Interviewer: A phenylalanine on a strand near the target's N terminus stands out at this site, amid hydrophobic side chains from the neighbouring helices. The target is a bacterial RelE/ParE family toxin from a type II toxin-antitoxin system, and the binder is a nanobody.

The target sequence is: MQNVVFYKTPEGKSEIIEFLDDLQGRVETDKNARILREKMISYMKALACYGTRIGRPRVKHLEGDLWELRVLRYRVLFFCRKNGEIVLLHCFLKKSQKTPRRELAKAKRNRNDYIERFGS

The starting nanobody is: EVQLVESGGGLVQPGGSLRLSCAASGFTFSTSDMGWFRQAPGQEREFVAWITGLLDLTYYSDSAKGRFTISRDNAKNTVYLQMNSLKPEDTGVYFCAKSVPGASYRGYESSWGQGTQVTVSS

How do they meet?

Designer: That residue is the target's Phe6, and the binder covers it with Leu54 and Leu55 from its CDR2 loop. Binder Tyr59 lies against the target's first three residues, while the CDR3 loop reaches target Glu85, Tyr114 and Phe118. Numbering runs sequentially along each chain, without an antibody scheme. Every structure here, and every gain or loss in binding, is a computed estimate rather than a measurement.

Interviewer: If Leu55Phe is made in the binder, does binding suffer?

Designer: Yes, predicted binding suffers. Leu55 nestles among target Val4, Phe6, Ile41 and Met44, and with phenylalanine the binder cannot be placed reliably. The rigid ring is probably too bulky for that hollow. The starting sequence remains the working design.

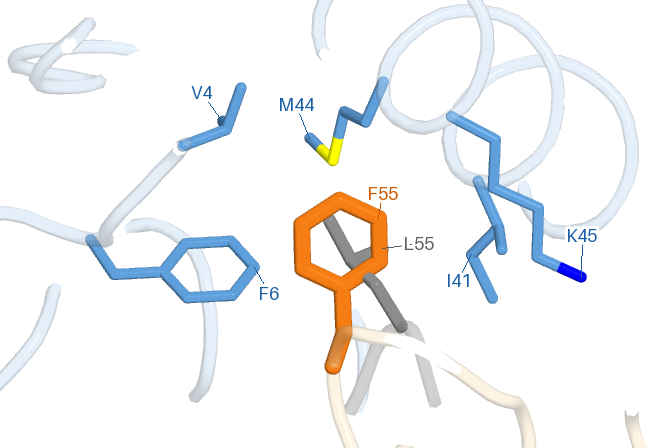
Leu55Phe, with the old side chain gray, the new one orange, and target Val4, Phe6, Ile41, Met44 and Lys45 blue. Throughout, dashed lines are the polar contacts of just the one model drawn; the text counts only contacts that most of the models share.

Interviewer: What happens to binding when the binder carries Val100Glu + Glu109Arg?

Designer: It is predicted to improve. Val100 rests against target Phe118, whereas Glu100 has no lasting partner. Position 109, previously out of contact, now grazes target Arg117 and Phe118. Such light contacts hardly explain the gain, and neither substitution can be credited alone. Both enter the working design.

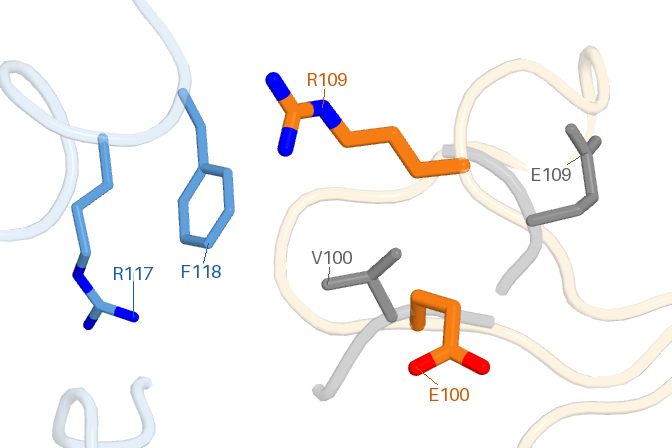
Val100Glu + Glu109Arg, with target Arg117 and Phe118.

Interviewer: Can Leu54Ile + Gly102Ile be regarded as beneficial?

Designer: No, the prediction is that it is detrimental. Ile54 keeps the leucine's contacts with target Phe6 and Ile17 and adds Ile41. Gly102 skims target Arg81, Tyr114 and Phe118, while Ile102 skims Arg117 and Phe118. The binder shifts, and its Tyr59 leaves target Met1 but gains a hydrogen bond to Asn3. Either branched side chain might force that movement.

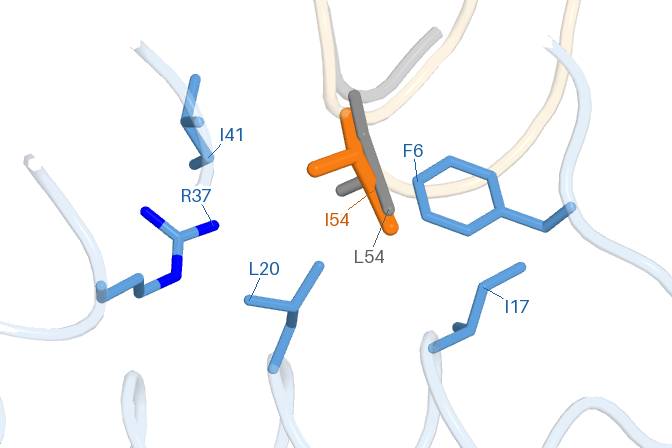
Leu54Ile, with target Phe6, Ile17, Leu20 and Ile41.

Interviewer: Is Leu54Ala a gain or a loss for binding?

Designer: A large predicted loss. Leu54 lies against target Phe6 and Ile17, and the alanine design has no dependable binding pose. A lone methyl group presumably covers too little of this hydrophobic surface.

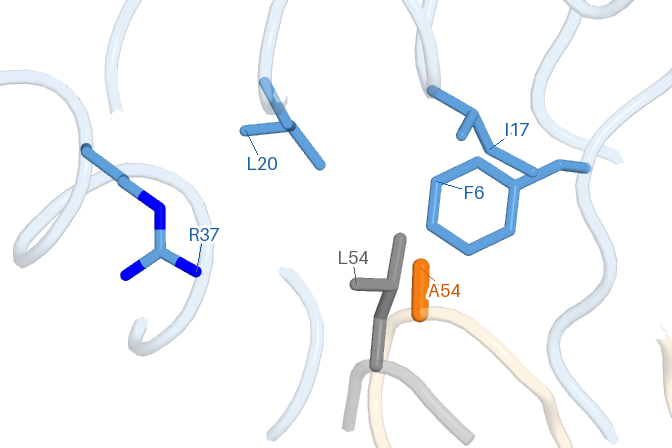
Leu54Ala, with target Phe6, Ile17, Leu20 and Arg37.

Interviewer: Tell me whether Leu54Gln binds better or worse than the working design.

Designer: Far worse, by prediction, and again the model cannot settle on a placement. Glutamine has the reach that alanine lacks, but it would bring a polar amide to target Phe6 and Ile17. Burying an amide without hydrogen-bond partners is costly, which suggests that size alone is insufficient here.

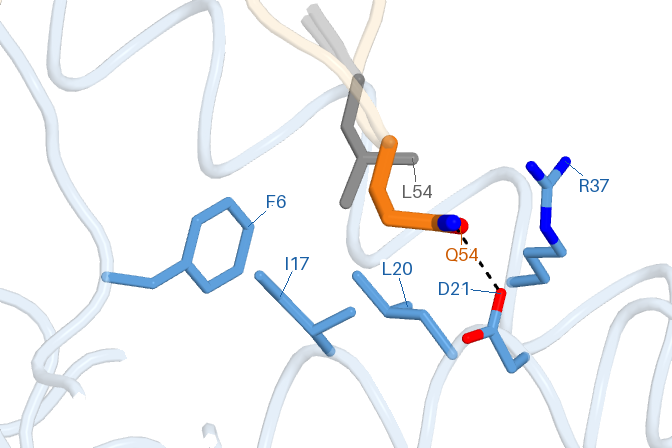
Leu54Gln, with target Phe6, Ile17, Leu20 and Asp21.

Interviewer: Does Tyr59Val + Gly102Met bind more tightly than the working design?

Designer: No, computed binding is much weaker. Tyr59 lies along target Met1 and Gln2 and hydrogen-bonds to the Gln2 backbone, while Gly102 only brushes the target. The new pose is too uncertain to read contacts from. Valine may be too short, or methionine may crowd the loop, but this design cannot separate those possibilities.

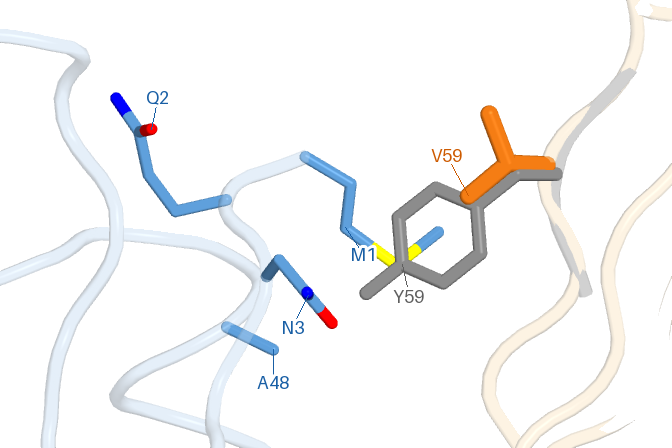
Tyr59Val, laid onto the earlier design's pose, with target Met1, Gln2 and Asn3.

Interviewer: If Pro101Gly is made, does binding suffer?

Designer: No, predicted binding actually improves greatly. Pro101 just reaches target Phe118, and glycine makes only glancing contact with Lys8, Arg117 and Phe118. The firmer gains lie further along CDR3: binder Ala103 settles against target Phe118, and binder Arg106 meets target Asn83, hydrogen-bonding to its backbone. Removing the proline ring probably frees the loop to fit better. The working design takes on Gly101.

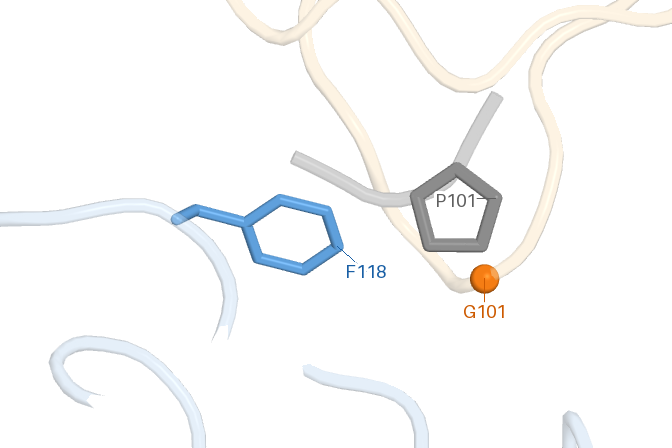
Pro101Gly, with target Phe118.

Interviewer: What happens when the binder carries Ala103Gly?

Designer: Binding is expected to deteriorate. The alanine's contact with target Phe118 gives way to a backbone hydrogen bond with target Asn3, and binder Arg106 no longer lies snugly against target Asn83 and Glu85. The methyl group may help seat the loop, and three consecutive glycines may leave it too loose.

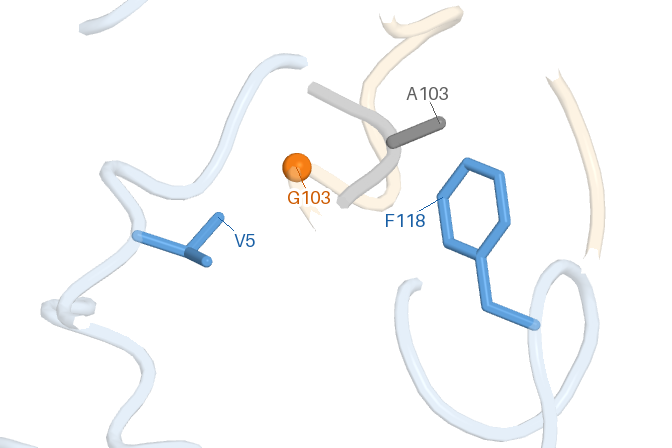
Ala103Gly, with target Val5 and Phe118.

Interviewer: Is Tyr59Pro + Glu100Leu beneficial for engaging the target?

Designer: No, it is modelled as strongly detrimental. Pro59 keeps only target Met1, giving up Gln2, Asn3 and the backbone hydrogen bond. Position 100 grazes target Phe118 with either side chain. The contacts point toward position 59, where proline could also distort the strand, although the pairing leaves that unproven.

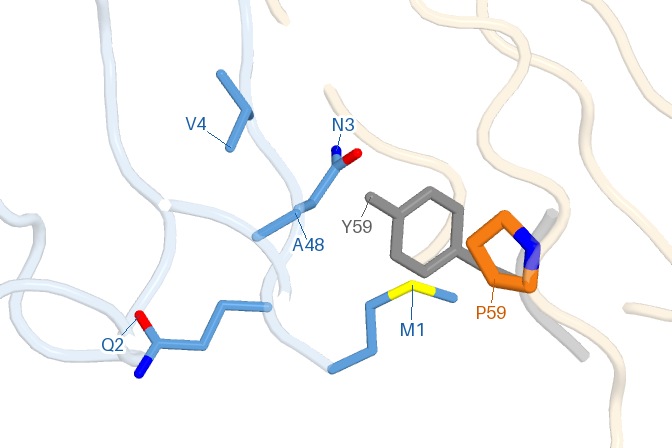
Tyr59Pro, with target Met1, Gln2, Asn3 and Val4.

Interviewer: Would Ser104Trp be a gain or a loss?

Designer: A heavy loss in the prediction. Ser104 hydrogen-bonds to target Glu85, while tryptophan instead leans on target Asn3 and bonds to it. Its neighbours pay for this: Ala103 loses target Phe118, Tyr105 loses target Asn3, and Arg106 loses its bond to target Asn83. The large indole seems to displace the loop.

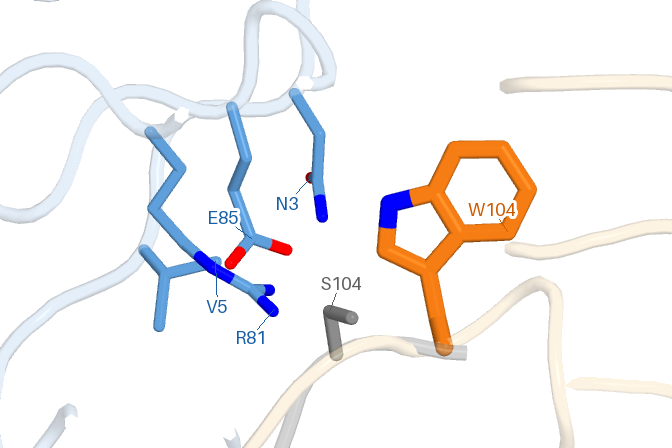
Ser104Trp, with target Asn3, Val5, Arg81 and Glu85.

Interviewer: Tell me whether Tyr59Leu leaves binding better or worse.

Designer: Much worse, as computed. The binder adopts another pose, with Leu59 against target Phe6 and Ile17 instead of Met1, Gln2 and Asn3. Hydrophobicity alone apparently cannot replace tyrosine, whose ring and hydrogen bond may set the binder's orientation.

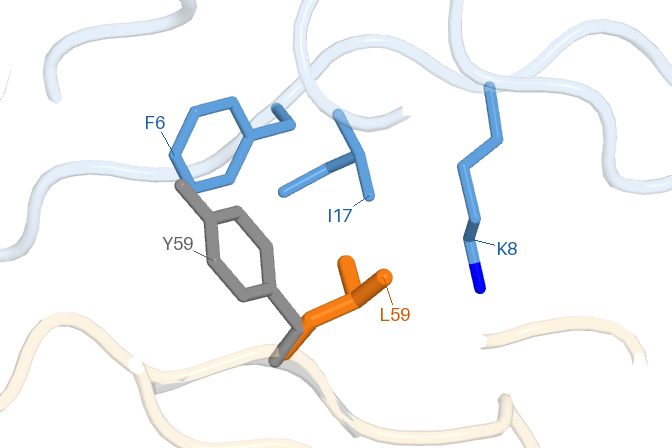
Tyr59Leu, with the old binder laid onto the new pose, beside target Phe6, Lys8 and Ile17.

Interviewer: With CDR3 now altered, does Leu55Phe bind more tightly than the working design?

Designer: No, predicted binding is far weaker. Leucine still sits among target Val4, Phe6, Ile41 and Met44, and phenylalanine again leaves no trustworthy pose. Seeing this in two backgrounds strengthens the inference that the space is restricted.

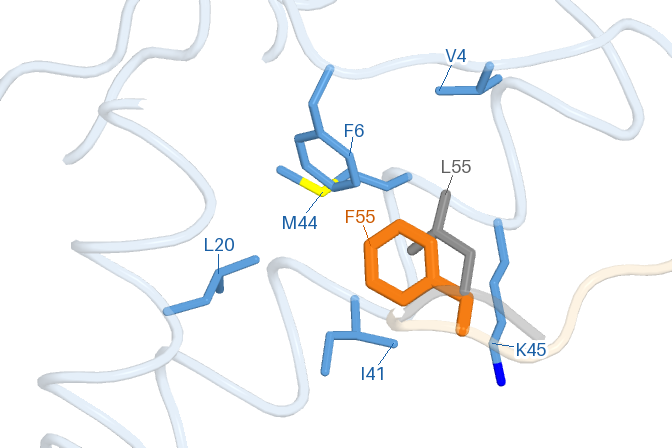
Leu55Phe, with target Val4, Phe6, Leu20, Ile41 and Met44.

Interviewer: Would binding suffer with Arg106Thr?

Designer: Yes, it is predicted to. Arg106 forms a salt bridge with target Glu85 and a hydrogen bond to the Asn83 backbone, while the short, neutral threonine holds on to nothing. Binder Ser104 also loses its bond to Glu85, and binder Tyr108 replaces Ala103 against target Phe118. Arginine's length and charge probably steady this stretch of the loop.

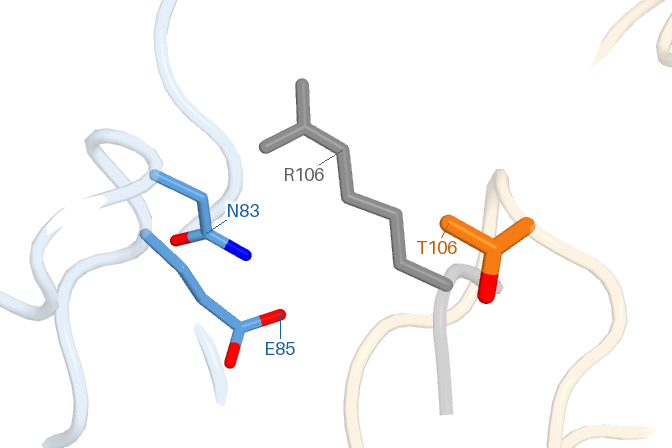
Arg106Thr, with target Asn83 and Glu85.

Interviewer: What happens to binding with Gly107Asp?

Designer: It improves greatly in the prediction. Gly107 has no stable partner, whereas aspartate forms a salt bridge with target Arg81. Hydrogen bonds also appear from binder Ser104 to target Asn3, and from binder Arg109 to the backbone of target Arg117. Binder Leu57 and Arg106 give up packing against target Met1 and Asn83 respectively, but the new polar pairings seem to outweigh that. Asp107 joins the working design.

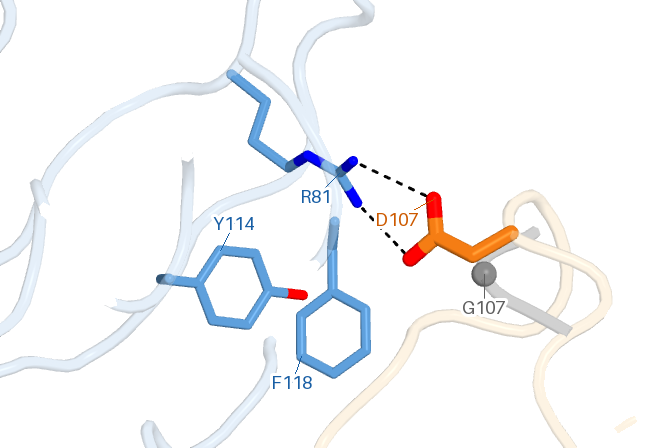
Gly107Asp, with target Arg81, Tyr114 and Phe118.

Interviewer: Can Ser104Arg + Tyr105His be counted as beneficial?

Designer: No, it is expected to be very detrimental. Serine's hydrogen bonds to target Asn3 and Glu85 dwindle to faint contacts with arginine, and histidine loses the tyrosine's hold on Asn3. Also gone are binder Gly102's bond to target Tyr114, Ala103's contact with target Phe118 and Arg106's salt bridge. Either substitution could be responsible, but placing a positive charge near a glutamate does not guarantee a pairing.

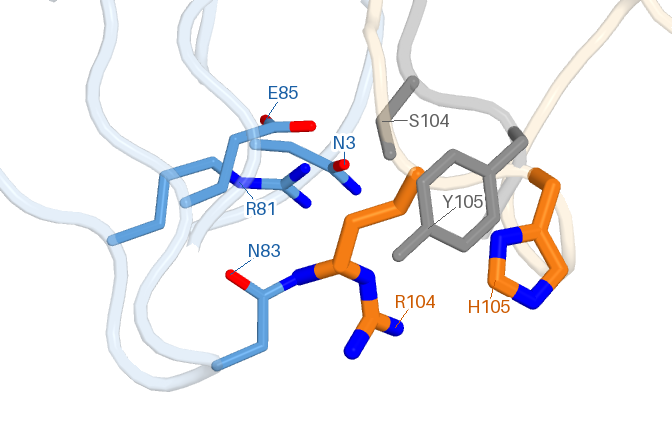
Ser104Arg + Tyr105His, with target Asn3, Arg81, Asn83 and Glu85.

Interviewer: Is Tyr105Ile a gain or a loss?

Designer: A predicted loss. Both side chains lie against target Asn3. Binder Ser104 trades its bond to Asn3 for one to target Arg81, and binder Asp107 gains contact with target Phe118. These exchanges do not clearly explain the decline, though the flat tyrosine ring may suit the loop better.

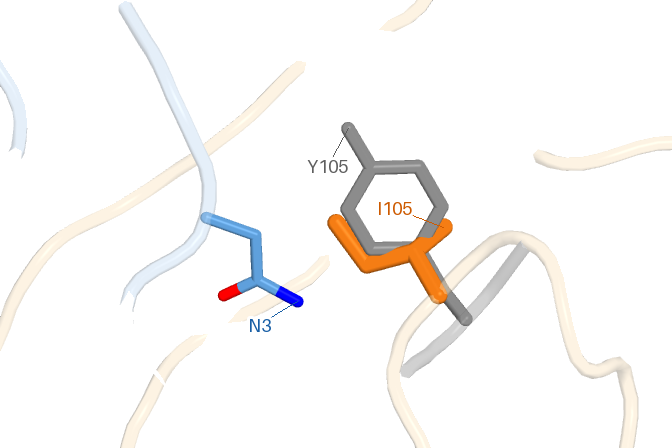
Tyr105Ile, with target Asn3.

Interviewer: Does Leu54Ala + Gly101Pro leave binding better or worse than in the working design?

Designer: Far worse, as modelled. Ala54 still touches target Phe6 and Ile17 but no longer reaches Leu20. Pro101 rests on target Lys8 and Gly12, replacing glycine's light contacts with Lys8, Arg117 and Phe118. Earlier single substitutions favor leucine and glycine at these positions, so both changes plausibly contribute.

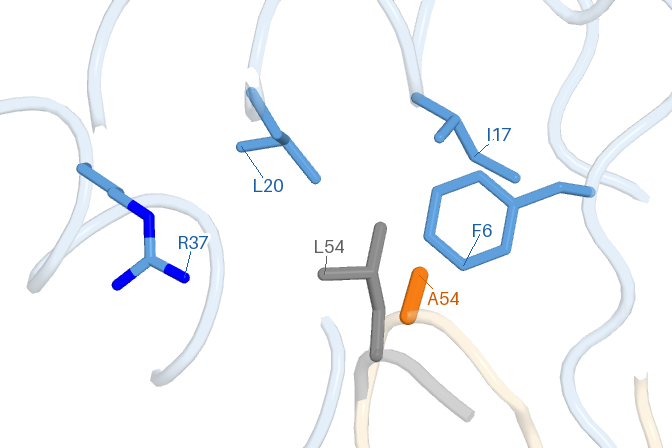
Leu54Ala, with target Phe6, Ile17, Leu20 and Arg37.

Interviewer: Which design ranks highest overall?

Designer: The one carrying Val100Glu + Pro101Gly + Gly107Asp + Glu109Arg. It is predicted to bind far better than the start, and its interface is modelled with confidence.

Its sequence is: EVQLVESGGGLVQPGGSLRLSCAASGFTFSTSDMGWFRQAPGQEREFVAWITGLLDLTYYSDSAKGRFTISRDNAKNTVYLQMNSLKPEDTGVYFCAKSEGGASYRDYRSSWGQGTQVTVSS

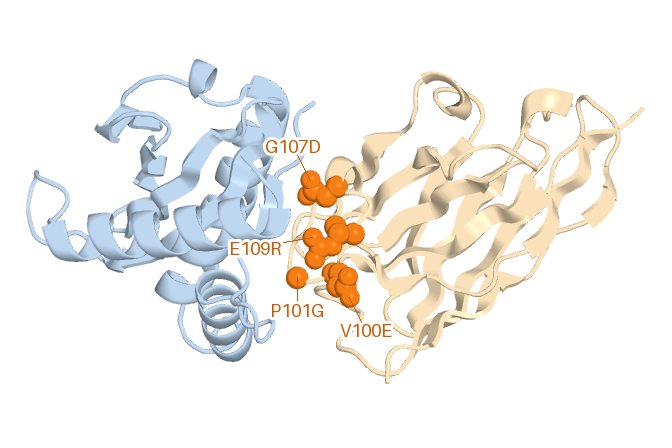
The whole final complex, with the target pale blue, the binder pale orange and the side chains that differ from the start as orange spheres.

Interviewer: What does this target want from a binder?

Designer: In CDR2, the predictions favor medium-sized aliphatic side chains around target Phe6, with Leu54 reaching target Ile17 and Leu20, and Leu55 fitting among target Val4, Ile41 and Met44. They also favor tyrosine at 59, lying along the target's N terminus and bonding to its backbone.

In CDR3, they favor small residues followed by complementary charges. Gly101 seems to let the loop settle, Gly102 bonds through its backbone to target Tyr114, and Ala103 meets target Phe118. Ser104 links target Asn3 and Glu85, with Tyr105 also against Asn3. Arg106 pairs with target Glu85, and Asp107 with target Arg81. Arg109 reaches the target's C-terminal helix, although its benefit is never separated from that of Glu100.

The predictions argue against a small or polar residue at 54, an aromatic ring at 55, replacing the tyrosine at 59 or 105, proline at 101, glycine at 103, bulk at 104 and a short, neutral residue at 106. Bulk at 102 is also suspect, though it appears only alongside other substitutions.